Side-chain swaps in a minibinder against YfcL

The target was the YfcL protein of Marinomonas primoryensis, or possibly one domain of it: MTITFAERADQLCDRLREMEHHAEEGDQLFYCAYLLGLLGLHSGTEGEGQKVFDNAFTTILQETLEVEGVMESDQENITALWETICKKEIS

The starting design was a minibinder of 94 residues: SREEKARIFIELLLRLIRIRNRFEAIKDRVSEDVVEETLELFKAYVAAQRDLIRFLRLGDPNDLELLEELQADVDIAGEALEDFIEEAEEEVNQ

This is the structural model for those sequences.
Amino acid sequence: MTITFAERADQLCDRLREMEHHAEEGDQLFYCAYLLGLLGLHSGTEGEGQKVFDNAFTTILQETLEVEGVMESDQENITALWETICKKEIS
Amino acid sequence: SREEKARIFIELLLRLIRIRNRFEAIKDRVSEDVVEETLELFKAYVAAQRDLIRFLRLGDPNDLELLEELQADVDIAGEALEDFIEEAEEEVNQ
């Protein structure tokens, strides 16, 4: 059964909320908030397929981080967080 | 509308980035008390932002009263945080 883009976005947002709930540091809160907002912006896109969604979002994330003036170290940490949540196995 | 949602998301992201960049530029020059207060204000801002994002994803787009309330919550928390950072910037730049 192929997951829809909306379902994948919900899944990823749920993972971010779990990480945000346990975050005690301002850096982690920022990284989670950024991805949550960007996922929200792009969650309305029609389509299906986890790999398709994740690949498209990875491209969007890289382009957005550079264009919007995000600091280089934050770009690296946000990207690492993204890779963590998109590769997290369902439990 | 989808276009209105996109504008709100984009504005939220840009404001978030601006706040982050402003504070990180002075973080090493402010006291621990300033860092702690900024974190508390940031937690409040992120919580308000999270509620607005959830409404935009899952809420009734025609519930304009709730949308306005959530946007006001973000603006109140955001202004408090931005004002505090501005005060901290003034102190370190003197």

Every structure and outcome here reflects a computational model's view of the interface, not a laboratory measurement.

The binder lay against a mostly helical surface, using two helices of its own. On the first, Phe9, Ile10, Leu13, Leu16 and Ile17 covered a largely nonpolar stretch from target Phe30 to Leu41, while binder Arg20 formed salt bridges with target Asp27 and Asp74. The second helix placed Phe42 against target Leu29 and Phe30, and its Arg50 and Arg57 paired with target Glu20 and Asp10, respectively. Each variant was built from, and compared with, the best design so far, called the incumbent. All swaps were in the binder.

1. Isoleucine in place of Phe9, together with histidine in place of Leu14, was expected to enhance affinity. Ile9 kept the contacts with target Gly40 and Leu41 and added Gly37. Leu14 had merely rested against target Glu68, whereas histidine made a hydrogen bond to it, plausibly a better match for a carboxylate. Binder Ile17 lost its contact with that glutamate. Either swap could have supplied the gain, and both passed into the new incumbent.

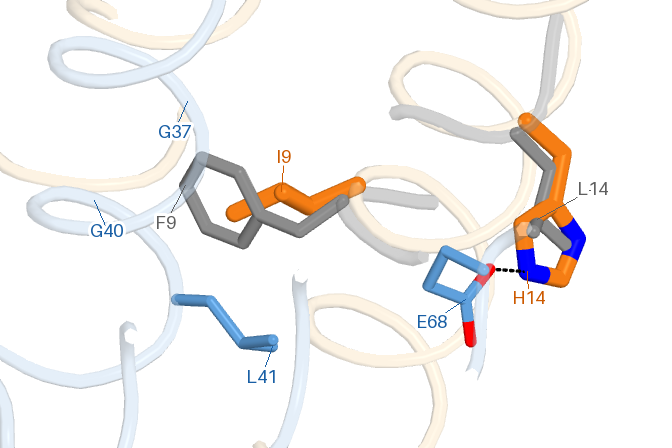
Isoleucine in place of Phe9 and histidine in place of Leu14 near target Gly37, Gly40, Leu41 and Glu68, with old side chains gray, new ones orange and target residues blue. In every panel, a dashed line is a polar contact in that particular model; the text counts only contacts that most of the models share.

2. With methionine in place of Lys43 and serine in place of Ile53, the variant was expected to be a weaker binder. Methionine lay against target Leu29 as lysine had, but the small serine gave up isoleucine's light touch on target Leu36, Gly37 and Gly40. Binder Ile9 also lost target Gly37, and binder Arg57 lost target Cys13. Thinner packing may explain the decline, and the incumbent stayed.

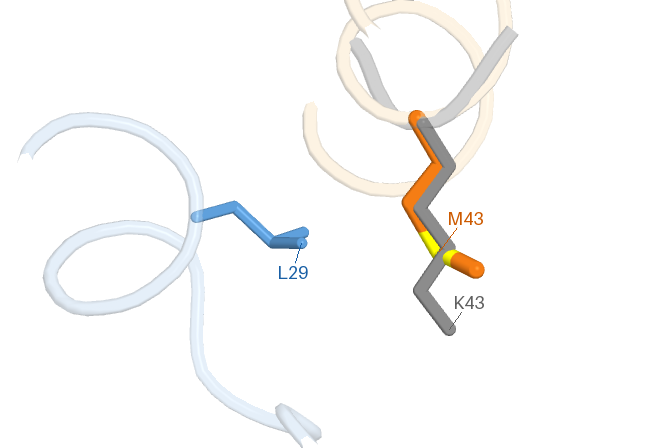
Methionine in place of Lys43, beside target Leu29.

3. Alanine in place of Leu16 and methionine in place of Ile17 made binding far less likely, by the model. Leu16 had covered target Phe30, Ala33 and Tyr34, and Ile17 had met target Tyr34 and Val70. The variant could not be placed on the target with confidence, so its contacts were unknown. Disturbing the cover over two aromatic rings was a plausible cause, though neither swap could be blamed alone.

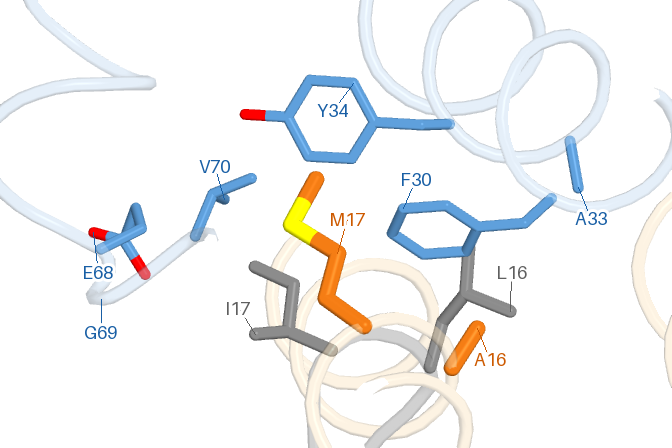
Alanine in place of Leu16 and methionine in place of Ile17, laid onto the earlier design's pose near target Phe30, Ala33, Tyr34 and Val70.

4. A variant carrying arginine in place of Lys43 and glutamate in place of Arg54 was expected to be a stronger binder. Arg43 still leaned on target Leu29 and added a hydrogen bond to the backbone of target Ala23. Arg54 had put a positive charge near target Arg17, and glutamate turned that likely repulsion into a salt bridge. Binder Val46 also gained contact with target Glu20. Both swaps made chemical sense, their shares were not separated, and both joined the incumbent.

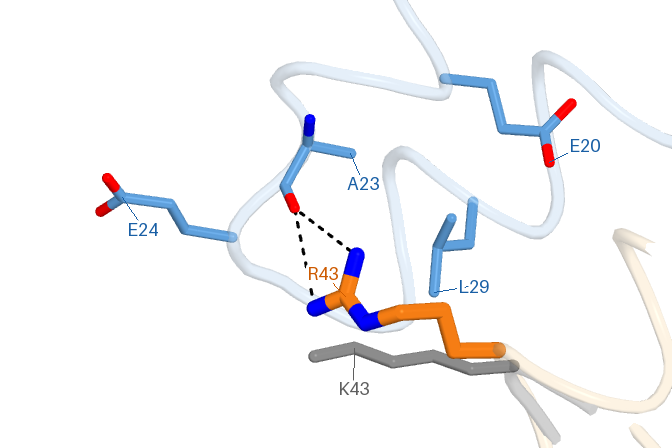
Arginine in place of Lys43, with target Glu20, Ala23, Glu24 and Leu29.

5. Tryptophan in place of Phe23 and alanine in place of Glu87 left predicted affinity essentially unchanged. Neither position, on the first and third helices respectively, had a consistent contact with the target before or after. That probably explained why sizeable changes in bulk and charge mattered so little. Neither swap was kept.

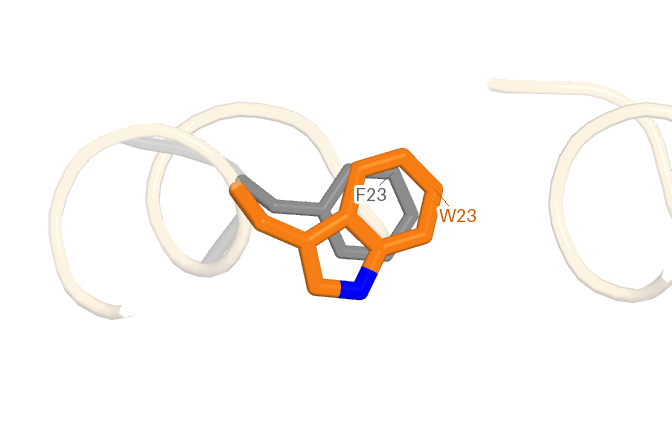
Tryptophan in place of Phe23, with no target residue close enough to draw.

6. Putting isoleucine in place of Phe42 and phenylalanine in place of Arg50 was expected to reduce affinity. Ile42 held target Leu29 and Phe30 but lost Gly26. Phe50 spread onto target Leu16, Cys32 and Ala33, yet could not replace arginine's salt bridge to target Glu20. Target Arg17 meanwhile switched partners from binder Glu54 to binder Asp51. The broader packing apparently did not repay what the two swaps removed.

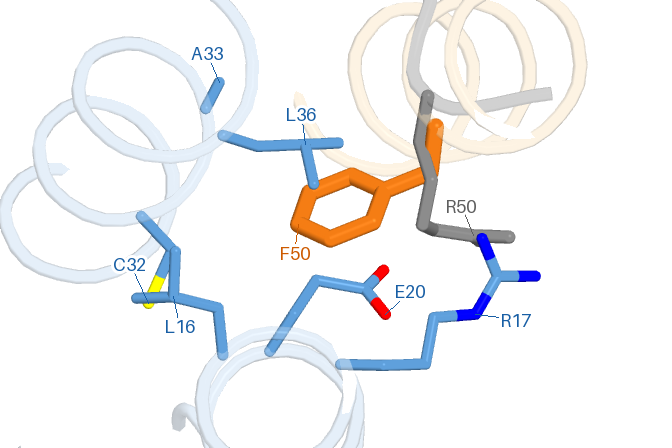
Phenylalanine in place of Arg50, among target Leu16, Arg17, Glu20, Cys32, Ala33 and Leu36.

7. Glutamine in place of Ala6, with asparagine in place of Gln94, gave a variant about as likely to bind as the incumbent, by the model. The longer Gln6 settled against target Leu41, which alanine had only grazed, while position 94, at the binder's tail, remained without a stable partner. Extra contact at this edge seemed to add little, and the incumbent stood.

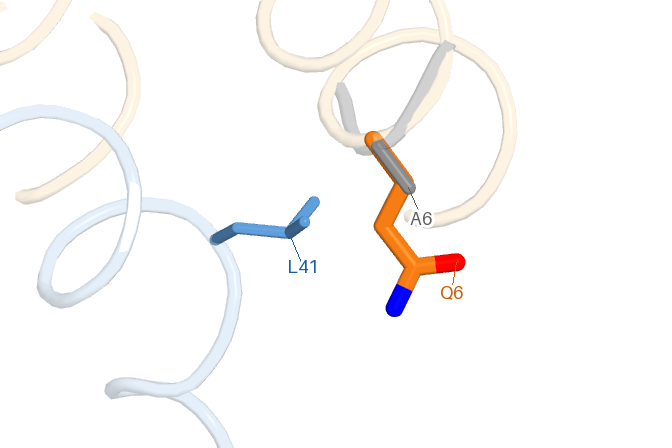
Glutamine in place of Ala6, next to target Leu41.

8. Alanine in place of Leu13 and tyrosine in place of Ile53 were expected to yield a weaker binder. Leu13 had nestled against target Tyr34, Gly37 and Leu38, and alanine held none of them. Nearby, binder Ile9 lost target Gly40 and binder Ile10 lost target Leu41. Tyr53 added target Leu36 to the existing Gly37 contact. Loosened packing along the first helix was a reasonable explanation, although the bulky tyrosine may have carried its own cost.

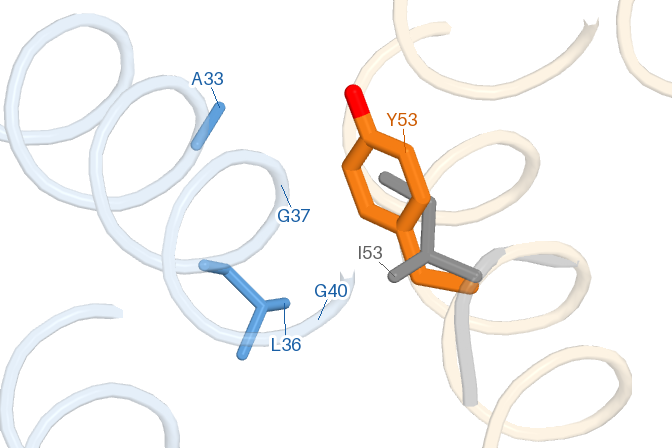
Tyrosine in place of Ile53, with target Ala33, Leu36, Gly37 and Gly40.

9. The pairing of threonine in place of Ile9 and tryptophan in place of Leu16 was expected to reduce affinity sharply. Thr9 lost target Gly40, and Trp16 kept target Phe30 and Tyr34 but lost Ala33. Binder Arg20 gained a hydrogen bond to target Tyr31, while binder Phe42 and Val46 came away from target Gly26 and Glu20, respectively. The large indole may have fitted poorly and shifted its neighbours, but this variant alone could not separate the swaps.

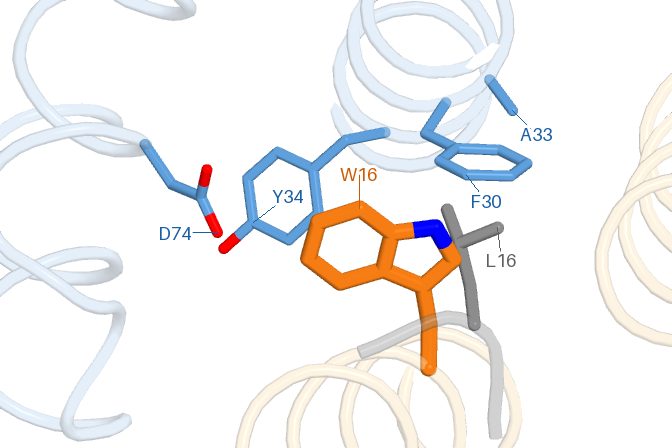
Tryptophan in place of Leu16, near target Phe30, Ala33, Tyr34 and Asp74.

10. With leucine in place of Asn21 and threonine in place of Arg43, the design was less likely to bind, by the model. Each swap removed a hydrogen bond to the target's backbone, at Gly69 and Ala23 respectively. Leucine rested on target Met71 instead, and the short threonine only brushed target Leu29. Nonpolar contact seemed a poor substitute for these polar links to the target's loops.

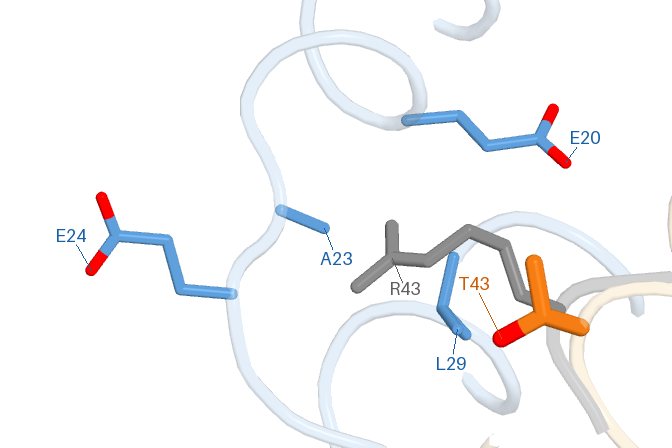
Threonine in place of Arg43, with target Glu20, Ala23, Glu24 and Leu29.

11. Threonine in place of Ile9, this time with isoleucine in place of Lys27, was expected to leave affinity about the same. Thr9 kept only target Leu41, and binder position 27 lost a salt bridge to target Asp27. The lost contacts were apparently dispensable, though neither swap was adopted. Because threonine was tolerated here, tryptophan became the likelier cause of the decline in variant 9.

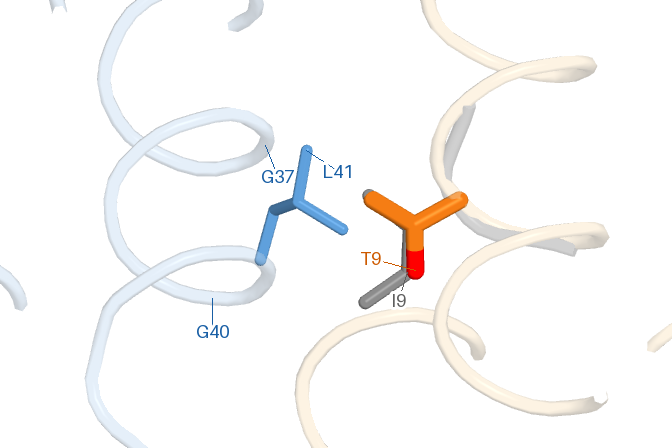
Threonine in place of Ile9, beside target Gly37, Gly40 and Leu41.

12. Isoleucine in place of Leu13 and asparagine in place of Gln49 made no clear difference to predicted affinity. Ile13 retained target Tyr34 and Gly37 but not Leu38, and Asn49 gave up a marginal contact with target Ala33. Small gains elsewhere, such as binder Ile17 meeting target Glu68, may have compensated. Position 13 seemed to accept another aliphatic side chain of the same size, but the incumbent remained.

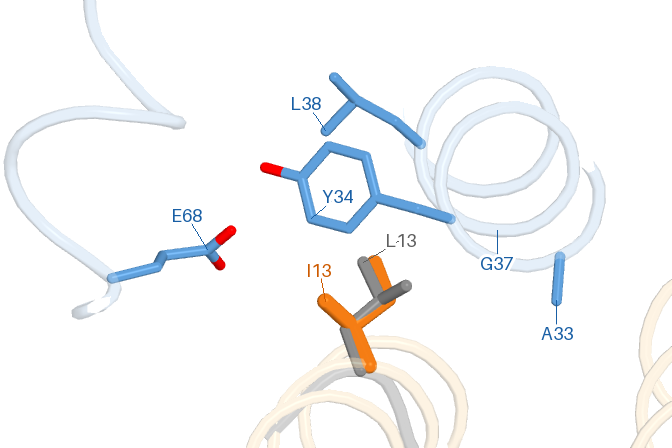
Isoleucine in place of Leu13, near target Tyr34, Gly37 and Leu38.

13. A variant with tryptophan in place of Phe42 and alanine in place of Gln49 was expected to bind more weakly. Despite its size, tryptophan met only target Phe30, whereas phenylalanine had also reached Gly26 and Leu29. Ala49 lost the faint touch on target Ala33, and binder Leu16 slipped off target Tyr34. Together with variant 6, this hinted that phenylalanine's shape suited position 42, although both variants carried a second swap.

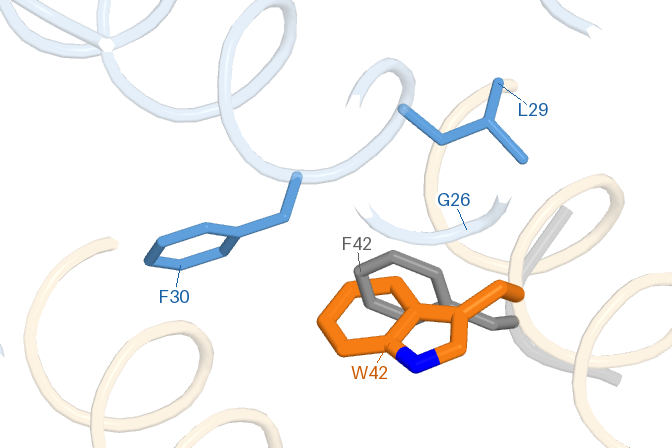
Tryptophan in place of Phe42, with target Gly26, Leu29 and Phe30.

14. Tyrosine in place of Leu13 and phenylalanine in place of Ala47 were expected to make a much weaker binder. Both gained contacts: Tyr13 hydrogen-bonded to target Tyr34 and reached Thr64, while Phe47 lay on target Glu20 and His21. However, position 13 lost target Gly37, binder Ile9 lost target Gly37 and Gly40, and binder Leu16 lost target Tyr34. Glycines let helices approach closely, so the added rings may have propped the surfaces apart.

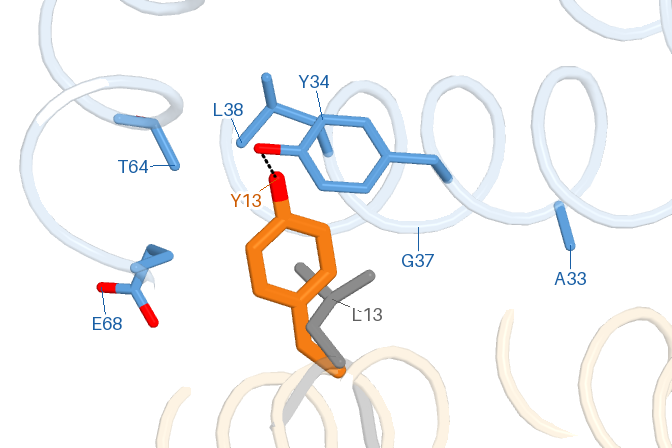
Tyrosine in place of Leu13, among target Tyr34, Gly37, Leu38 and Thr64.

15. Glutamate in place of Arg20, alongside valine in place of Ala47, was expected to reduce affinity greatly. Arg20 had bridged target Asp27 and Asp74 while lying against Phe30. Glutamate kept the ring contact but brought a negative charge close to both aspartates. Val47, like alanine, scarcely reached target Glu20, although binder Arg50 lost packing against target Arg17 and Glu20. Charge repulsion was the most natural reading, without ruling out a contribution from valine.

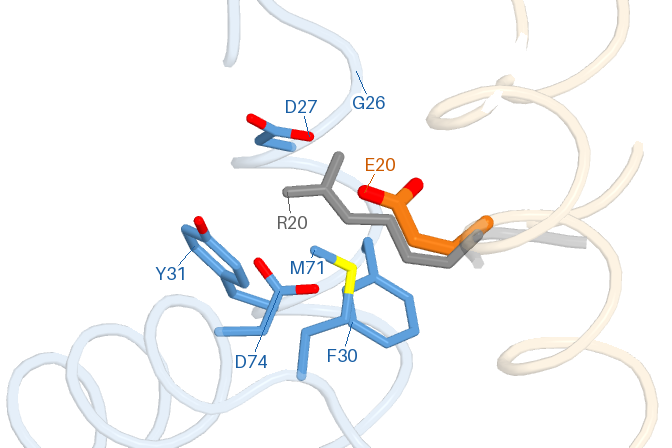
Glutamate in place of Arg20, near target Asp27, Phe30 and Asp74.

16. With leucine in place of Lys27 and tyrosine in place of Arg50, binding was far less likely, by the model. The salt bridges to target Asp27 and Glu20 made by these positions both disappeared, though Tyr50 still touched target Arg17 and Leu36. Losing Lys27 had been tolerated in variant 11, so suspicion fell on position 50, where an aromatic ring had also accompanied a decline in variant 6.

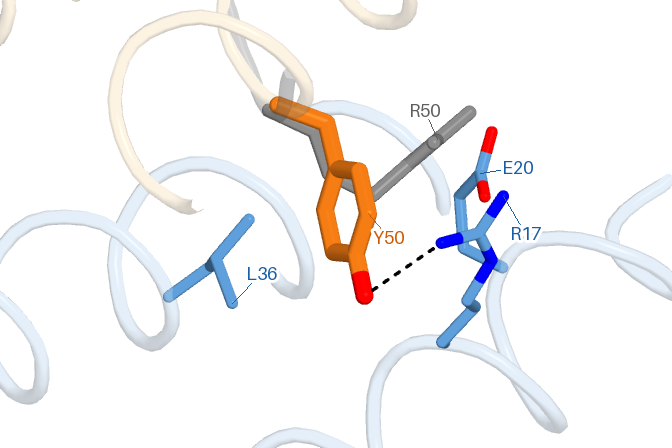
Tyrosine in place of Arg50, with target Arg17, Glu20 and Leu36.

17. Phenylalanine in place of Leu16 and glutamine in place of Lys27 were expected to reduce affinity substantially. Phe16 retained target Phe30 and Ala33 but lost Tyr34, and Gln27 made no lasting contact. Binder Arg50 also lost packing against target Arg17 and Glu20, and binder Ile53 left target Gly37. Given variants 9 and 11, an ill-fitting ring at position 16 seemed a likelier cause than the missing lysine.

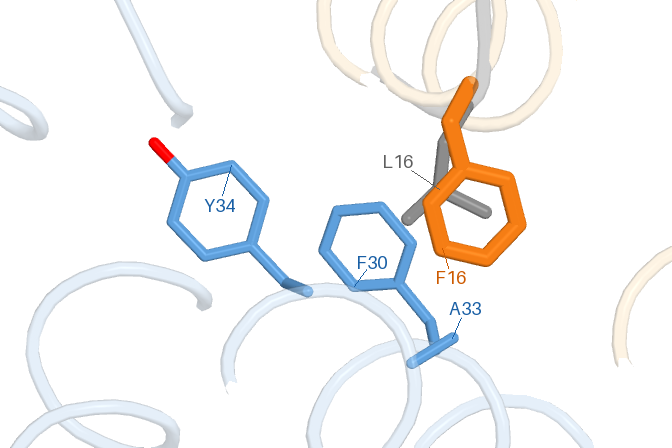
Phenylalanine in place of Leu16, beside target Phe30, Ala33 and Tyr34.

The best design overall was variant 4, with isoleucine in place of Phe9, histidine in place of Leu14, arginine in place of Lys43 and glutamate in place of Arg54. Its interface was modelled with confidence, and it was expected to be a much stronger binder than the starting design.

Its sequence was: SREEKARIIIELLHRLIRIRNRFEAIKDRVSEDVVEETLELFRAYVAAQRDLIEFLRLGDPNDLELLEELQADVDIAGEALEDFIEEAEEEVNQ

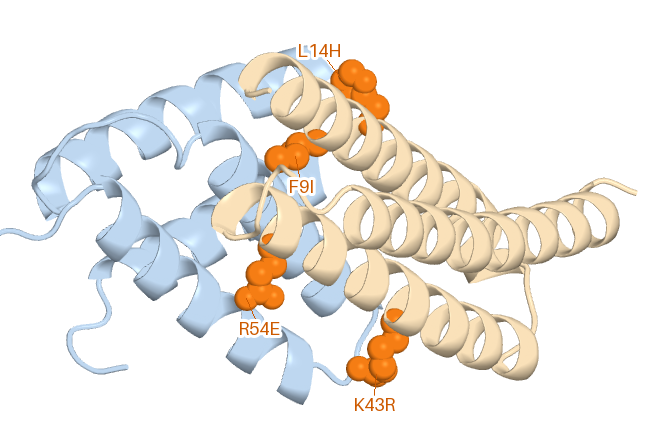
The whole final complex, with the target pale blue, the binder pale orange and the side chains that differ from the start shown as orange spheres.

Against this target, the predictions favored medium-sized aliphatic side chains over the stretch from target Phe30 to Leu41: leucine at binder position 16, leucine or isoleucine at 13, and isoleucine retained at 17. Binder Phe42 extended that cover to target Gly26 and Leu29. Around this core they favored complementary charges, with binder Arg20 facing target Asp27 and Asp74, binder Arg50 facing target Glu20, and binder Glu54 facing target Arg17. They also favored hydrogen bonds from binder His14 to target Glu68, and from binder Asn21 and Arg43 to the backbone of the target's loops.

Because swaps came in pairs, these individual preferences remained inferences. Binder positions 6, 9, 23, 27, 49, 87 and 94 each tolerated some change. The changes to avoid, by the model, were alanine or aromatic rings at binder positions 13 and 16, an acid at 20, a ring at 50, and the loss of the backbone hydrogen bonds. Close fit and matched charge generally fared better than added bulk.